Target, a protein CutA homolog from Passerellidae: MEGTAGTAGTAGTAGTAGTAGTAAGGGCGSGNGTAGGDRGDTAGDSAGDTGELSAAFVTCPNLSVATELARSLVQRRLAACVNVIPGVTSVYTWQGKLEEDSEVLLMIKTRSSRVPALSDFVRSHHPYEVPEVVALPVAQGNPPYLRWVRDSVPP
Binder, a 66-residue minibinder, as it starts: NPENSPEVRELQDQVRMNMRNLAYVLEDEEGAGKPRHPRAIASLIRKISETMALLTPEQIRKVFEQ

Folding the sequences together gives this model.
Amino acid sequence: MEGTAGTAGTAGTAGTAGTAGTAAGGGCGSGNGTAGGDRGDTAGDSAGDTGELSAAFVTCPNLSVATELARSLVQRRLAACVNVIPGVTSVYTWQGKLEEDSEVLLMIKTRSSRVPALSDFVRSHHPYEVPEVVALPVAQGNPPYLRWVRDSVPP
Amino acid sequence: NPENSPEVRELQDQVRMNMRNLAYVLEDEEGAGKPRHPRAIASLIRKISETMALLTPEQIRKVFEQ
């Protein structure tokens, strides 16, 4: 094994790239999407185009770091919601050795336009030198939930 | 008011958060037979030091008053 493919002797620093874990609770801010905001108005949705949304993923070394980062992201309105997903095993090669680390994954729902700022914040506040931050566009979803996400994060 | 500018507060908050994250990582080392997070510890110490270098001594002191 040429461990030099290894991003990962520094678990989680293997990347700026990670793929989605499943979102935990449906309770992430879904309460306002059903308010009767459309009463008596049939034309407004085309004028109310919303920015694209992304699901971003960040790995953390433990639950305490993950929870701290998740709270900060929401408080700073860099994210509408963050799911904290424990029980992740990260597998990678580092310096010629196969490594397996127990980590915690963040699944972050936000506007695509905020991802650069989110990435910068994670880079400066994350324990890893090169933290994994990977974002994927949201292709579809429940429209009231997607509206809530857009409304929770400034463009 | 440079002592309380948003930029200074951001740097102070960054130091506070990285110090909390250092404490969280160090808790994982308790009782461990081998280092669990050696690169994370080094990275956090570097980030804290570099951020503090952007602050005056009074601004640094204010980080610890919380």
């Amino acid at each position: 094994m040429e461990g030099t493919a290894g991003t990962a002797g520094t678990a989680g620093t293997a990347g700026t790239a990670g793929t989605a874990g499943t979102a935990a609770g449906g309770g992430c801010g879904s309460g306002n999407g059903t308010a009767g905001g459309d009463r008596g108005d049939t034309a407004g949705d085309s004028a109310g185009d919303t920015g694209e949304l992304s699901a971003a993923f960040v790995t953390c070394p433990n639950l305490s770091v993950a929870t701290e980062l998740a709270r900060s992201l929401v408080q700073r309105r860099l994210a509408a919601c963050v799911n904290v997903i424990p029980g992740v095993t990260s597998v990678y090669t580092w310096q010629g050795k196969l490594e397996e680390d127990s980590e915690v994954l963040l699944m972050i729902k936000t506007r695509s336009s905020r991802v650069p700022a989110l990435s910068d914040f994670v880079r400066s506040h994350h324990p890893y030198e090169v933290p994994e931050v990977v974002a994927l566009p949201v292709a579809q979803g429940n429209p009231p939930y997607l509206r809530w996400v857009r409304d929770s994060v400034p463009p | 008011n440079p002592e309380n500018s948003p930029e200074v507060r951001e740097l102070q908050d960054q130091v506070r958060m990285n110090m909390r994250n250092l404490a969280y990582v160090l808790e994982d080392e308790e009782g461990a037979g081998k280092p669990r997070h050696p690169r994370a510890i080094a990275s956090l110490i570097r980030k804290i030091s570099e951020t503090m270098a952007l602050l005056t001594p009074e601004q640094i002191r204010k980080v610890f008053e919380q």

The site on the target has three parts. Two helices supply Ser64, Val65, Glu68, Leu69, Ser72 and Arg76, then Phe121 and Ser124 to His125. Strands add Tyr92, Trp94 and an acidic stretch from Glu99 to Glu103. A loop runs from His126 to Glu129. The binder meets the target helices mainly with its helix 1, and the strands and loop mainly with helix 3. Every structure and every binding outcome below is computed; nothing has been measured.

The first variant is p.Met17Ser + p.Asp28Ser. In the starting design, helix 1 residue Met17 packs against the target's Glu68, Leu69, Ser72, Phe121 and His125, while loop residue Asp28 hydrogen-bonds to target Asn62. The complex between the target and this variant is predicted to bind far less tightly than the starting design, which stays the current lead. The model finds no reliable placement for the variant, so its contacts can't be read. Serine is much smaller than methionine, which probably costs packing, but the two substitutions aren't separated.

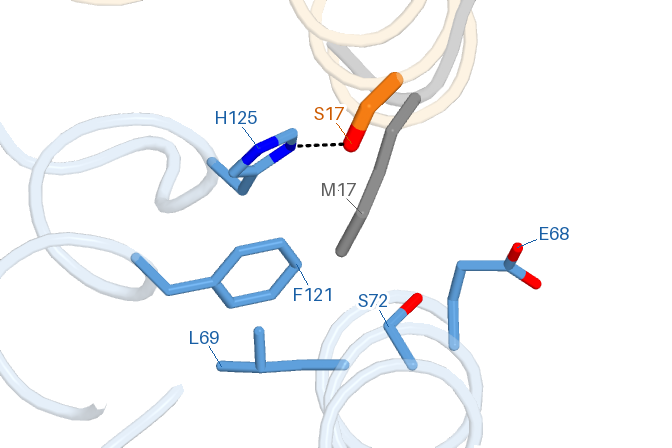
Close-up of p.Met17Ser, with the old side chain gray, the new one orange, and target residues Glu68, Leu69, Ser72, Phe121 and His125 blue. Throughout, dashed lines are the polar contacts of just the one model drawn; a bond that most other predictions lack is treated as absent in the text.

Next comes p.Asn21Gln + p.Arg39His. Asn21, on helix 1, packs on target Val65 and hydrogen-bonds to the backbone of His125; Arg39, on helix 3, packs on target Trp94. For this pair, the model expects binding to hold at about the same level, and the current lead is kept. Gln21 retains both contacts and adds Glu68, while His39 makes only marginal contact with Trp94. Glutamine is chemically close to asparagine, which may be why so little changes.

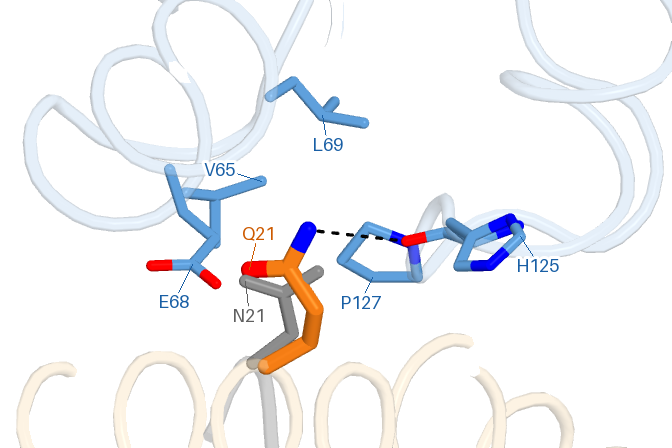
Close-up of p.Asn21Gln beside target residues Val65, Glu68, Leu69, His125 and Pro127.

The third variant is p.Arg20Ile + p.Tyr24Leu, both on helix 1. Arg20 forms a salt bridge with target Glu68. Tyr24 packs on Ser64, Val65 and Glu68, hydrogen-bonds to Glu68, and makes a backbone hydrogen bond to Asn62. What this does to binding, relative to the current lead, is predicted to be a plain reduction, so it is dropped. Ile20 still packs on Glu68, and Leu24 on Ser64 and Val65, but every polar contact from the two positions is gone. Neither new side chain can pair with an acid, a likely reason for the drop.

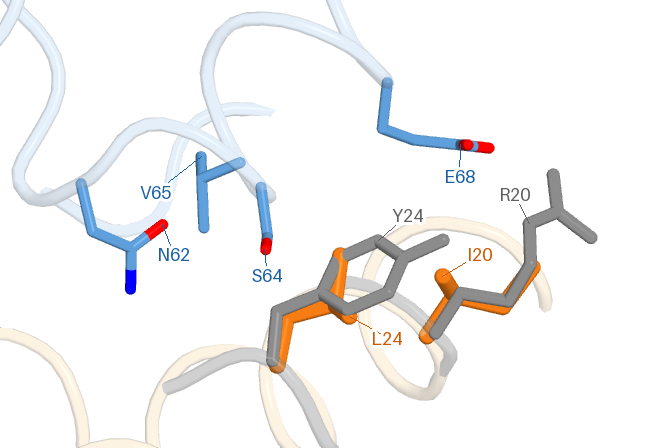
Close-up of p.Arg20Ile and p.Tyr24Leu beside target residues Asn62, Ser64, Val65 and Glu68.

A change is now made along helix 3: p.Ala40Tyr + p.Ser43His + p.Lys47Asn. Ala40 packs on target Pro127 and Tyr128, Ser43 hydrogen-bonds to Glu129 and to the backbone of Pro127 and Glu129, and Lys47 hydrogen-bonds to the backbone of Arg123, His126 and Tyr128. The predicted outcome is a large decline, and the current lead stands. The variant has no dependable predicted position on the target. Two of the new side chains are much bulkier than the old, so crowding against the loop is a reasonable guess.

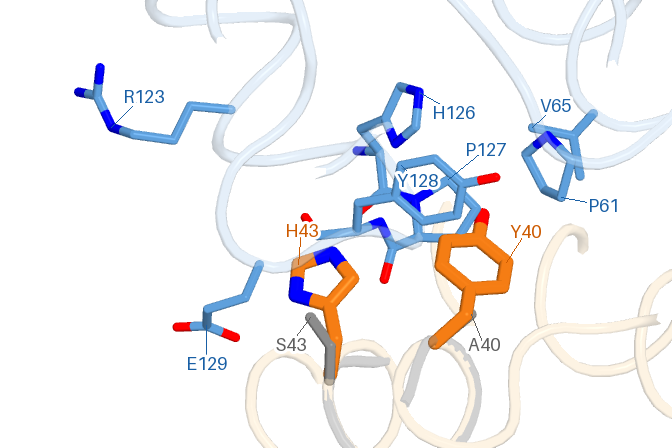
Close-up of p.Ala40Tyr and p.Ser43His, the variant laid onto the earlier design's pose, with target residues Pro61, Val65, Arg123, His126, Pro127, Tyr128 and Glu129.

Position 21 returns in p.Asn21Phe + p.Glu30Gly. Asn21 has the Val65 and His125 contacts described above; Glu30, on the short helix 2, has no steady target contact. With these substitutions, the binder is expected to bind more tightly, and the variant becomes the current lead. Phe21 packs on target Val65, Glu68, Leu69, His125, His126 and Pro127, and the binder's Arg36 gains a hydrogen bond to the backbone of Ser102. A large aromatic side chain plausibly suits this mostly nonpolar patch, though the share due to Gly30 is unknown.

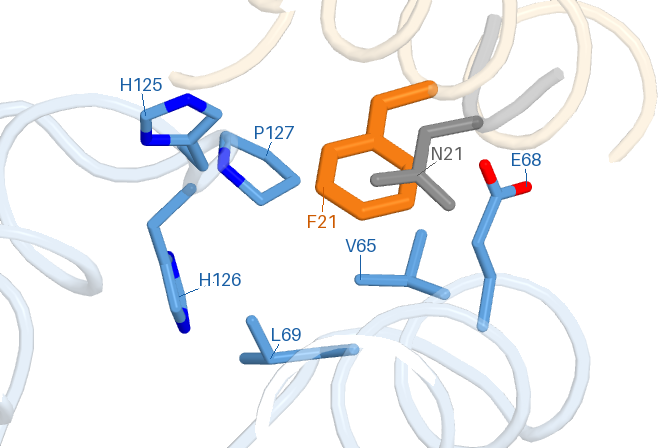
Close-up of p.Asn21Phe beside target residues Val65, Glu68, Leu69, His125, His126 and Pro127.

On that lead, p.Leu11Arg + p.Val25Met is tried. Leu11 has no steady target contact, and Val25, near the end of helix 1, packs on target Pro127. The predicted binding outcome, with the current lead as the point of comparison, is roughly a wash, and the variant isn't carried forward. Met25 reaches Pro61 as well as Pro127, and Gln14 and Arg36 gain hydrogen bonds to the target backbone. Against that, Phe21 loses Leu69, Tyr24 loses Asn62 and Arg39 loses Tyr92. Gains and losses may simply offset.

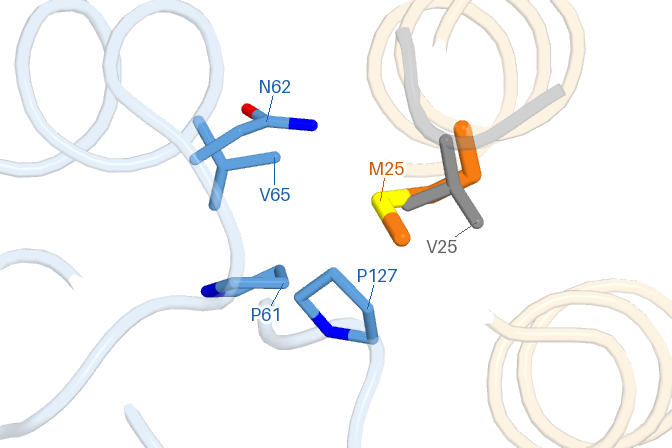
Close-up of p.Val25Met beside target residues Pro61, Asn62, Val65 and Pro127.

The seventh variant is p.Met17Phe + p.Val25Ile. Met17 still packs on target Glu68, Leu69, Ser72, Phe121 and His125, and Val25 on Pro127. The complex is predicted to bind far less tightly than the current lead, which remains. Phe17 keeps all its partners except Leu69, Ile25 adds Pro61, and the binder's Asp13 even gains a salt bridge with target Arg76. Tyr24 and Arg36 each lose a hydrogen bond. These contacts don't explain so large a drop.

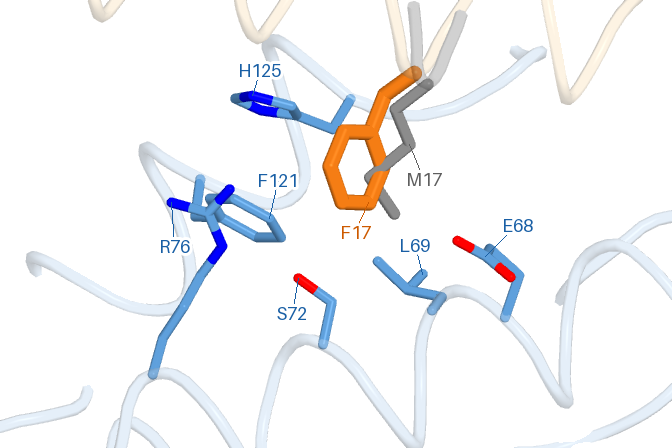
Close-up of p.Met17Phe beside target residues Glu68, Leu69, Ser72, Arg76, Phe121 and His125.

Then p.Asn18Tyr + p.Arg36Lys. Asn18, on helix 1, hydrogen-bonds to the backbone of target Ser124, and Arg36, at the start of helix 3, to the backbone of Ser102. For this variant the model expects binding to fall sharply, and the current lead stays. Tyr18 keeps its hydrogen bond and packs on Ser124 and His125, but Lys36 touches nothing steadily. Met17, Phe21 and Val25 each lose a packing partner, perhaps because the bulky tyrosine disturbs its neighbors.

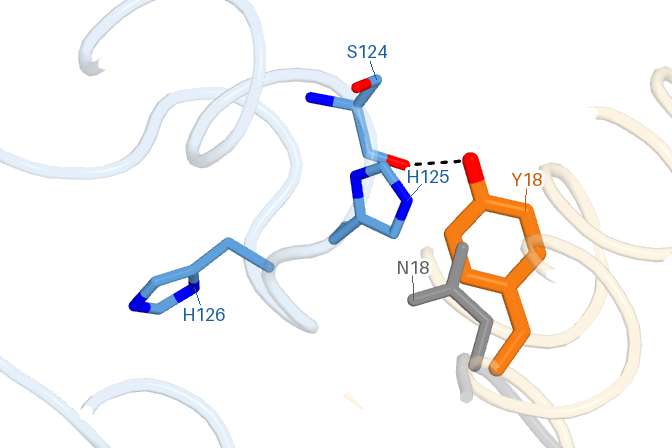
Close-up of p.Asn18Tyr beside target residues Ser124, His125 and His126.

Three substitutions follow: p.Phe21Leu + p.Tyr24Phe + p.Arg36Asn. Phe21 covers the broad patch from target Val65 to Pro127, Tyr24 packs on and hydrogen-bonds to Glu68, and Arg36 holds the backbone of Ser102. Relative to the current lead, the predicted effect is to reduce binding, and the variant is set aside. Leu21 keeps only Val65, Glu68 and His125. Phe24 packs as before but lacks the hydroxyl, so its bond to Glu68 is gone. Asn36 finds Tyr92, Asp101 and Tyr128. The smaller residue at 21 and the lost hydroxyl at 24 could both contribute.

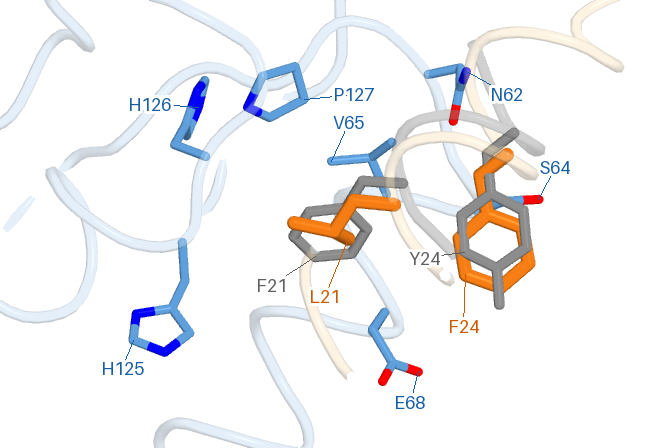
Close-up of p.Phe21Leu and p.Tyr24Phe beside target residues Asn62, Ser64, Val65, Glu68, His125, His126 and Pro127.

A change is made at two further places: p.Asn18Leu + p.Lys34Ser. Asn18 has its hydrogen bond to the backbone of target Ser124; Lys34, in the loop before helix 3, has no steady contact. The predicted outcome is an improvement, and this variant is the new current lead. Leu18 packs on His125, Ser34 hydrogen-bonds to Asp101, and Gln14 now bonds to the Ser124 backbone. Pro35 packs on Glu99 and Arg36 on Tyr92, although Arg36 gives up Ser102. A nonpolar side chain may suit position 18, but the pair isn't separated.

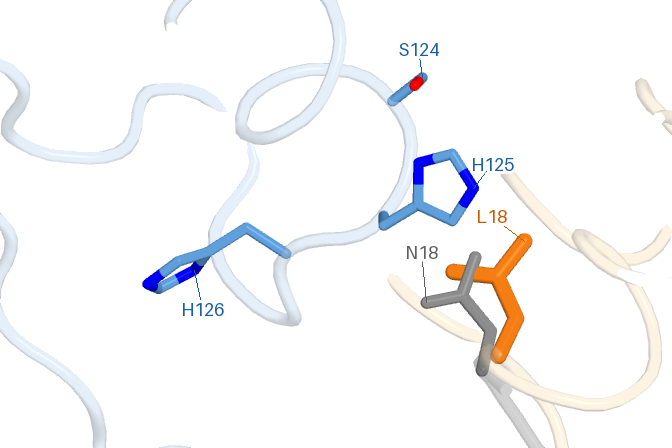
Close-up of p.Asn18Leu beside target residues Ser124, His125 and His126.

Next is p.Met17Gln + p.Arg39His. In this lead Met17 packs on target Glu68, Phe121 and His125, while Arg39 packs on Trp94 and forms a salt bridge with Glu99. With both replaced, the binder is expected to bind less tightly, so the lead is unchanged. Gln17 hydrogen-bonds to Glu68 and Ser72 but no longer packs, and His39 has no steady contact. Trading nonpolar packing for polar contacts, and losing a charge pair, both look unhelpful.

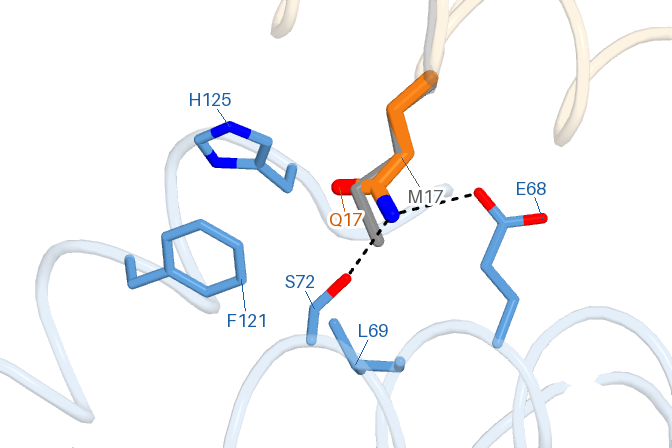
Close-up of p.Met17Gln beside target residues Glu68, Leu69, Ser72, Phe121 and His125.

The twelfth variant, p.Arg20Ala + p.Arg46Tyr, removes two arginines: Arg20 pairs with target Glu68, and Arg46, on helix 3, with Glu129. Compared with the current lead, the predicted binding outcome is a loss, and the variant is dropped. Neither Ala20 nor Tyr46 makes a steady contact. Losing two salt bridges is the likely cause, though their shares can't be told apart.

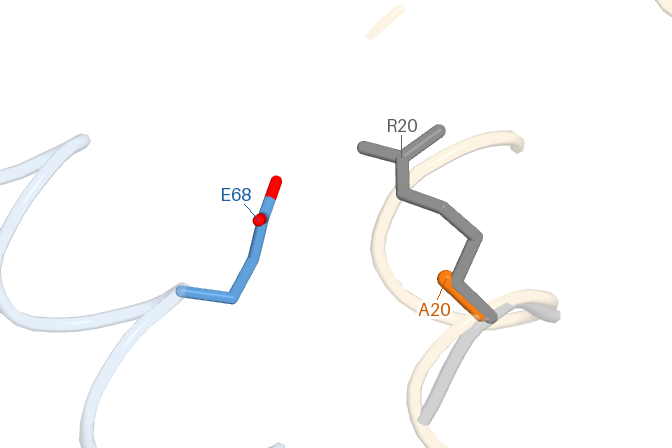
Close-up of p.Arg20Ala beside target residue Glu68.

In p.Ser34His + p.Leu44Arg, Ser34 starts with its hydrogen bond to target Asp101, and helix 3 residue Leu44 packs on Pro127. The complex is predicted to bind far less tightly than the current lead, which is kept. Again the modelled placement is too uncertain to read contacts from. Putting a charge where leucine meets proline is a probable problem.

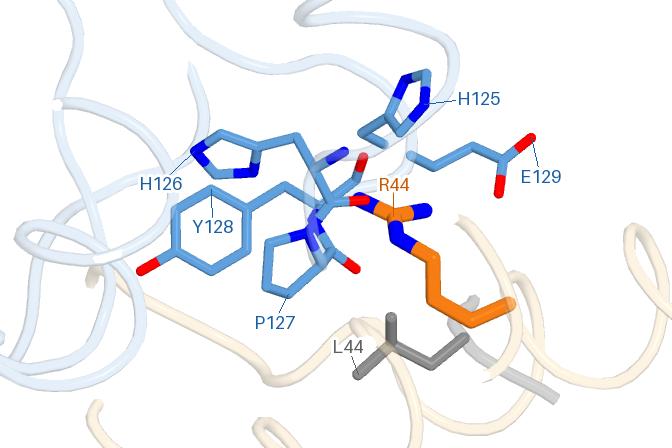
Close-up of p.Leu44Arg, the variant laid onto the earlier design's pose, with target residues His125, His126, Pro127, Tyr128 and Glu129.

With p.Met17Asn + p.Phe21Val, two packing residues of helix 1 shrink. Met17 packs on target Glu68, Phe121 and His125; Phe21 on Val65, Glu68, Leu69, His125 and Pro127. The model expects binding to fall by a large margin, and the lead holds its place. Asn17 keeps His125 and hydrogen-bonds to Glu68, while Val21 retains only Val65 and Pro127. Less nonpolar surface is the simplest explanation.

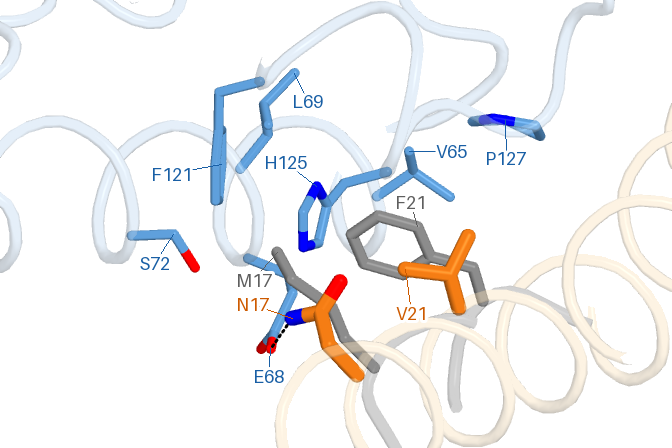
Close-up of p.Met17Asn and p.Phe21Val beside target residues Val65, Glu68, Leu69, Ser72, Phe121, His125 and Pro127.

Then p.Glu10Trp + p.Gln14Thr + p.Arg20Asn. Glu10 forms a salt bridge with target Arg76, Gln14 packs on His125 and hydrogen-bonds to the Ser124 backbone, and Arg20 pairs with Glu68. Relative to the current lead, this is predicted to reduce binding, and it isn't adopted. Trp10 and Thr14 both contact His125, and Asn20 hydrogen-bonds to Glu68, but the salt bridges at 10 and 20 are gone. Neutral replacements can't restore those charge pairs.

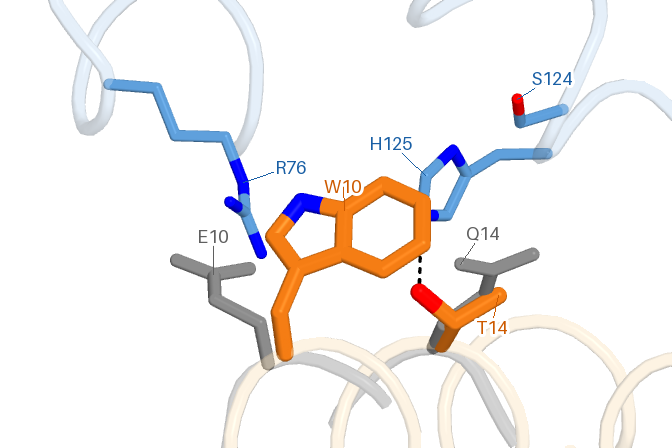
Close-up of p.Glu10Trp and p.Gln14Thr beside target residues Arg76, Ser124 and His125.

Another change is p.Gln14Ala + p.Arg20Lys + p.Arg36Tyr. Gln14 and Arg20 have the contacts just given; Arg36 packs on target Tyr92, Asp101 and Tyr128 and forms a salt bridge with Glu103. The predicted outcome is a steep decline, leaving the lead in place. No trustworthy pose emerges. Tyr36 can't supply the positive charge that faces Glu103, a possible factor, but three substitutions are mixed here.

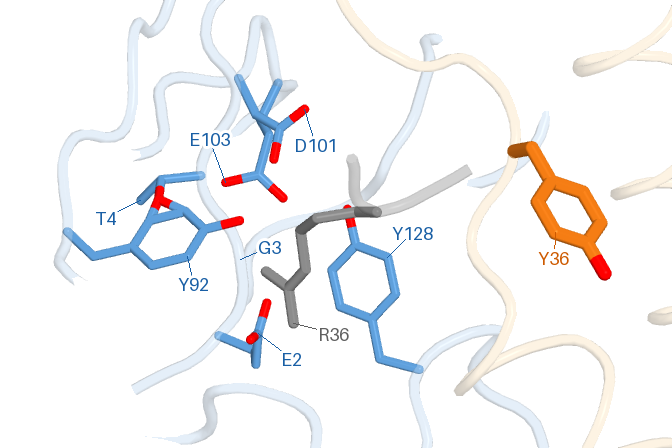
Close-up of p.Arg36Tyr, the variant laid onto the earlier design's pose, with target residues Glu2, Gly3, Thr4, Tyr92, Asp101, Glu103 and Tyr128.

The last variant is p.Gly30Glu + p.Ser34Asn + p.Ser49Lys. Ser34 hydrogen-bonds to target Asp101; Gly30 and Ser49, the latter on helix 3, have no steady contact. With these, the binder is expected to bind more tightly, and the variant becomes the current lead. Asn34 packs on Asp101 and hydrogen-bonds to the Ser102 backbone, and Arg36 adds a backbone hydrogen bond to Asp101. Asparagine's longer polar side chain may help, while Glu30 and Lys49 still touch nothing steadily.

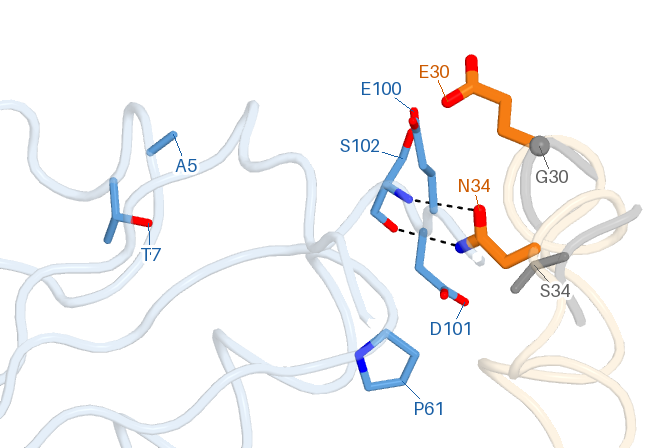
Close-up of p.Gly30Glu and p.Ser34Asn beside target residues Ala5, Thr7, Pro61, Glu100, Asp101 and Ser102.

This variant is the best design overall, predicted to bind far more tightly than the starting one. Position 30 is back to its original glutamate, so the net substitutions are p.Asn18Leu + p.Asn21Phe + p.Lys34Asn + p.Ser49Lys.

Final binder: NPENSPEVRELQDQVRMLMRFLAYVLEDEEGAGNPRHPRAIASLIRKIKETMALLTPEQIRKVFEQ

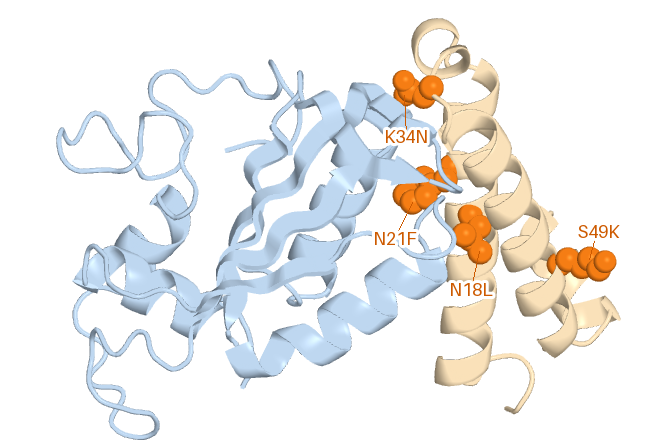
The whole final complex, target pale blue and binder pale orange, with side chains that differ from the start shown as orange spheres.

What the predictions favor is a nonpolar face on helix 1, ringed by charges that match the target's. Position 17 favors methionine: serine, phenylalanine, glutamine and asparagine all come with weaker predicted binding, though always alongside another substitution. Position 21 favors phenylalanine over asparagine, leucine or valine, and position 18 favors leucine, while tyrosine there accompanies a large loss. Tyr24 appears to need both its ring and its hydroxyl. Arginine is favored at 20, facing Glu68, and at 36, near the acidic strand; even lysine does poorly at either, again in combinations. Glu10 opposite Arg76, and Arg46 opposite Glu129, are also worth keeping. Arg39 is less clear, since histidine there accompanies no real change once and a loss later. Position 34 favors a small polar residue, asparagine best so far. Against the Pro127 to Glu129 loop, the predictions favor keeping Ala40, Ser43, Leu44 and Lys47, and avoiding added bulk or a charge at 44.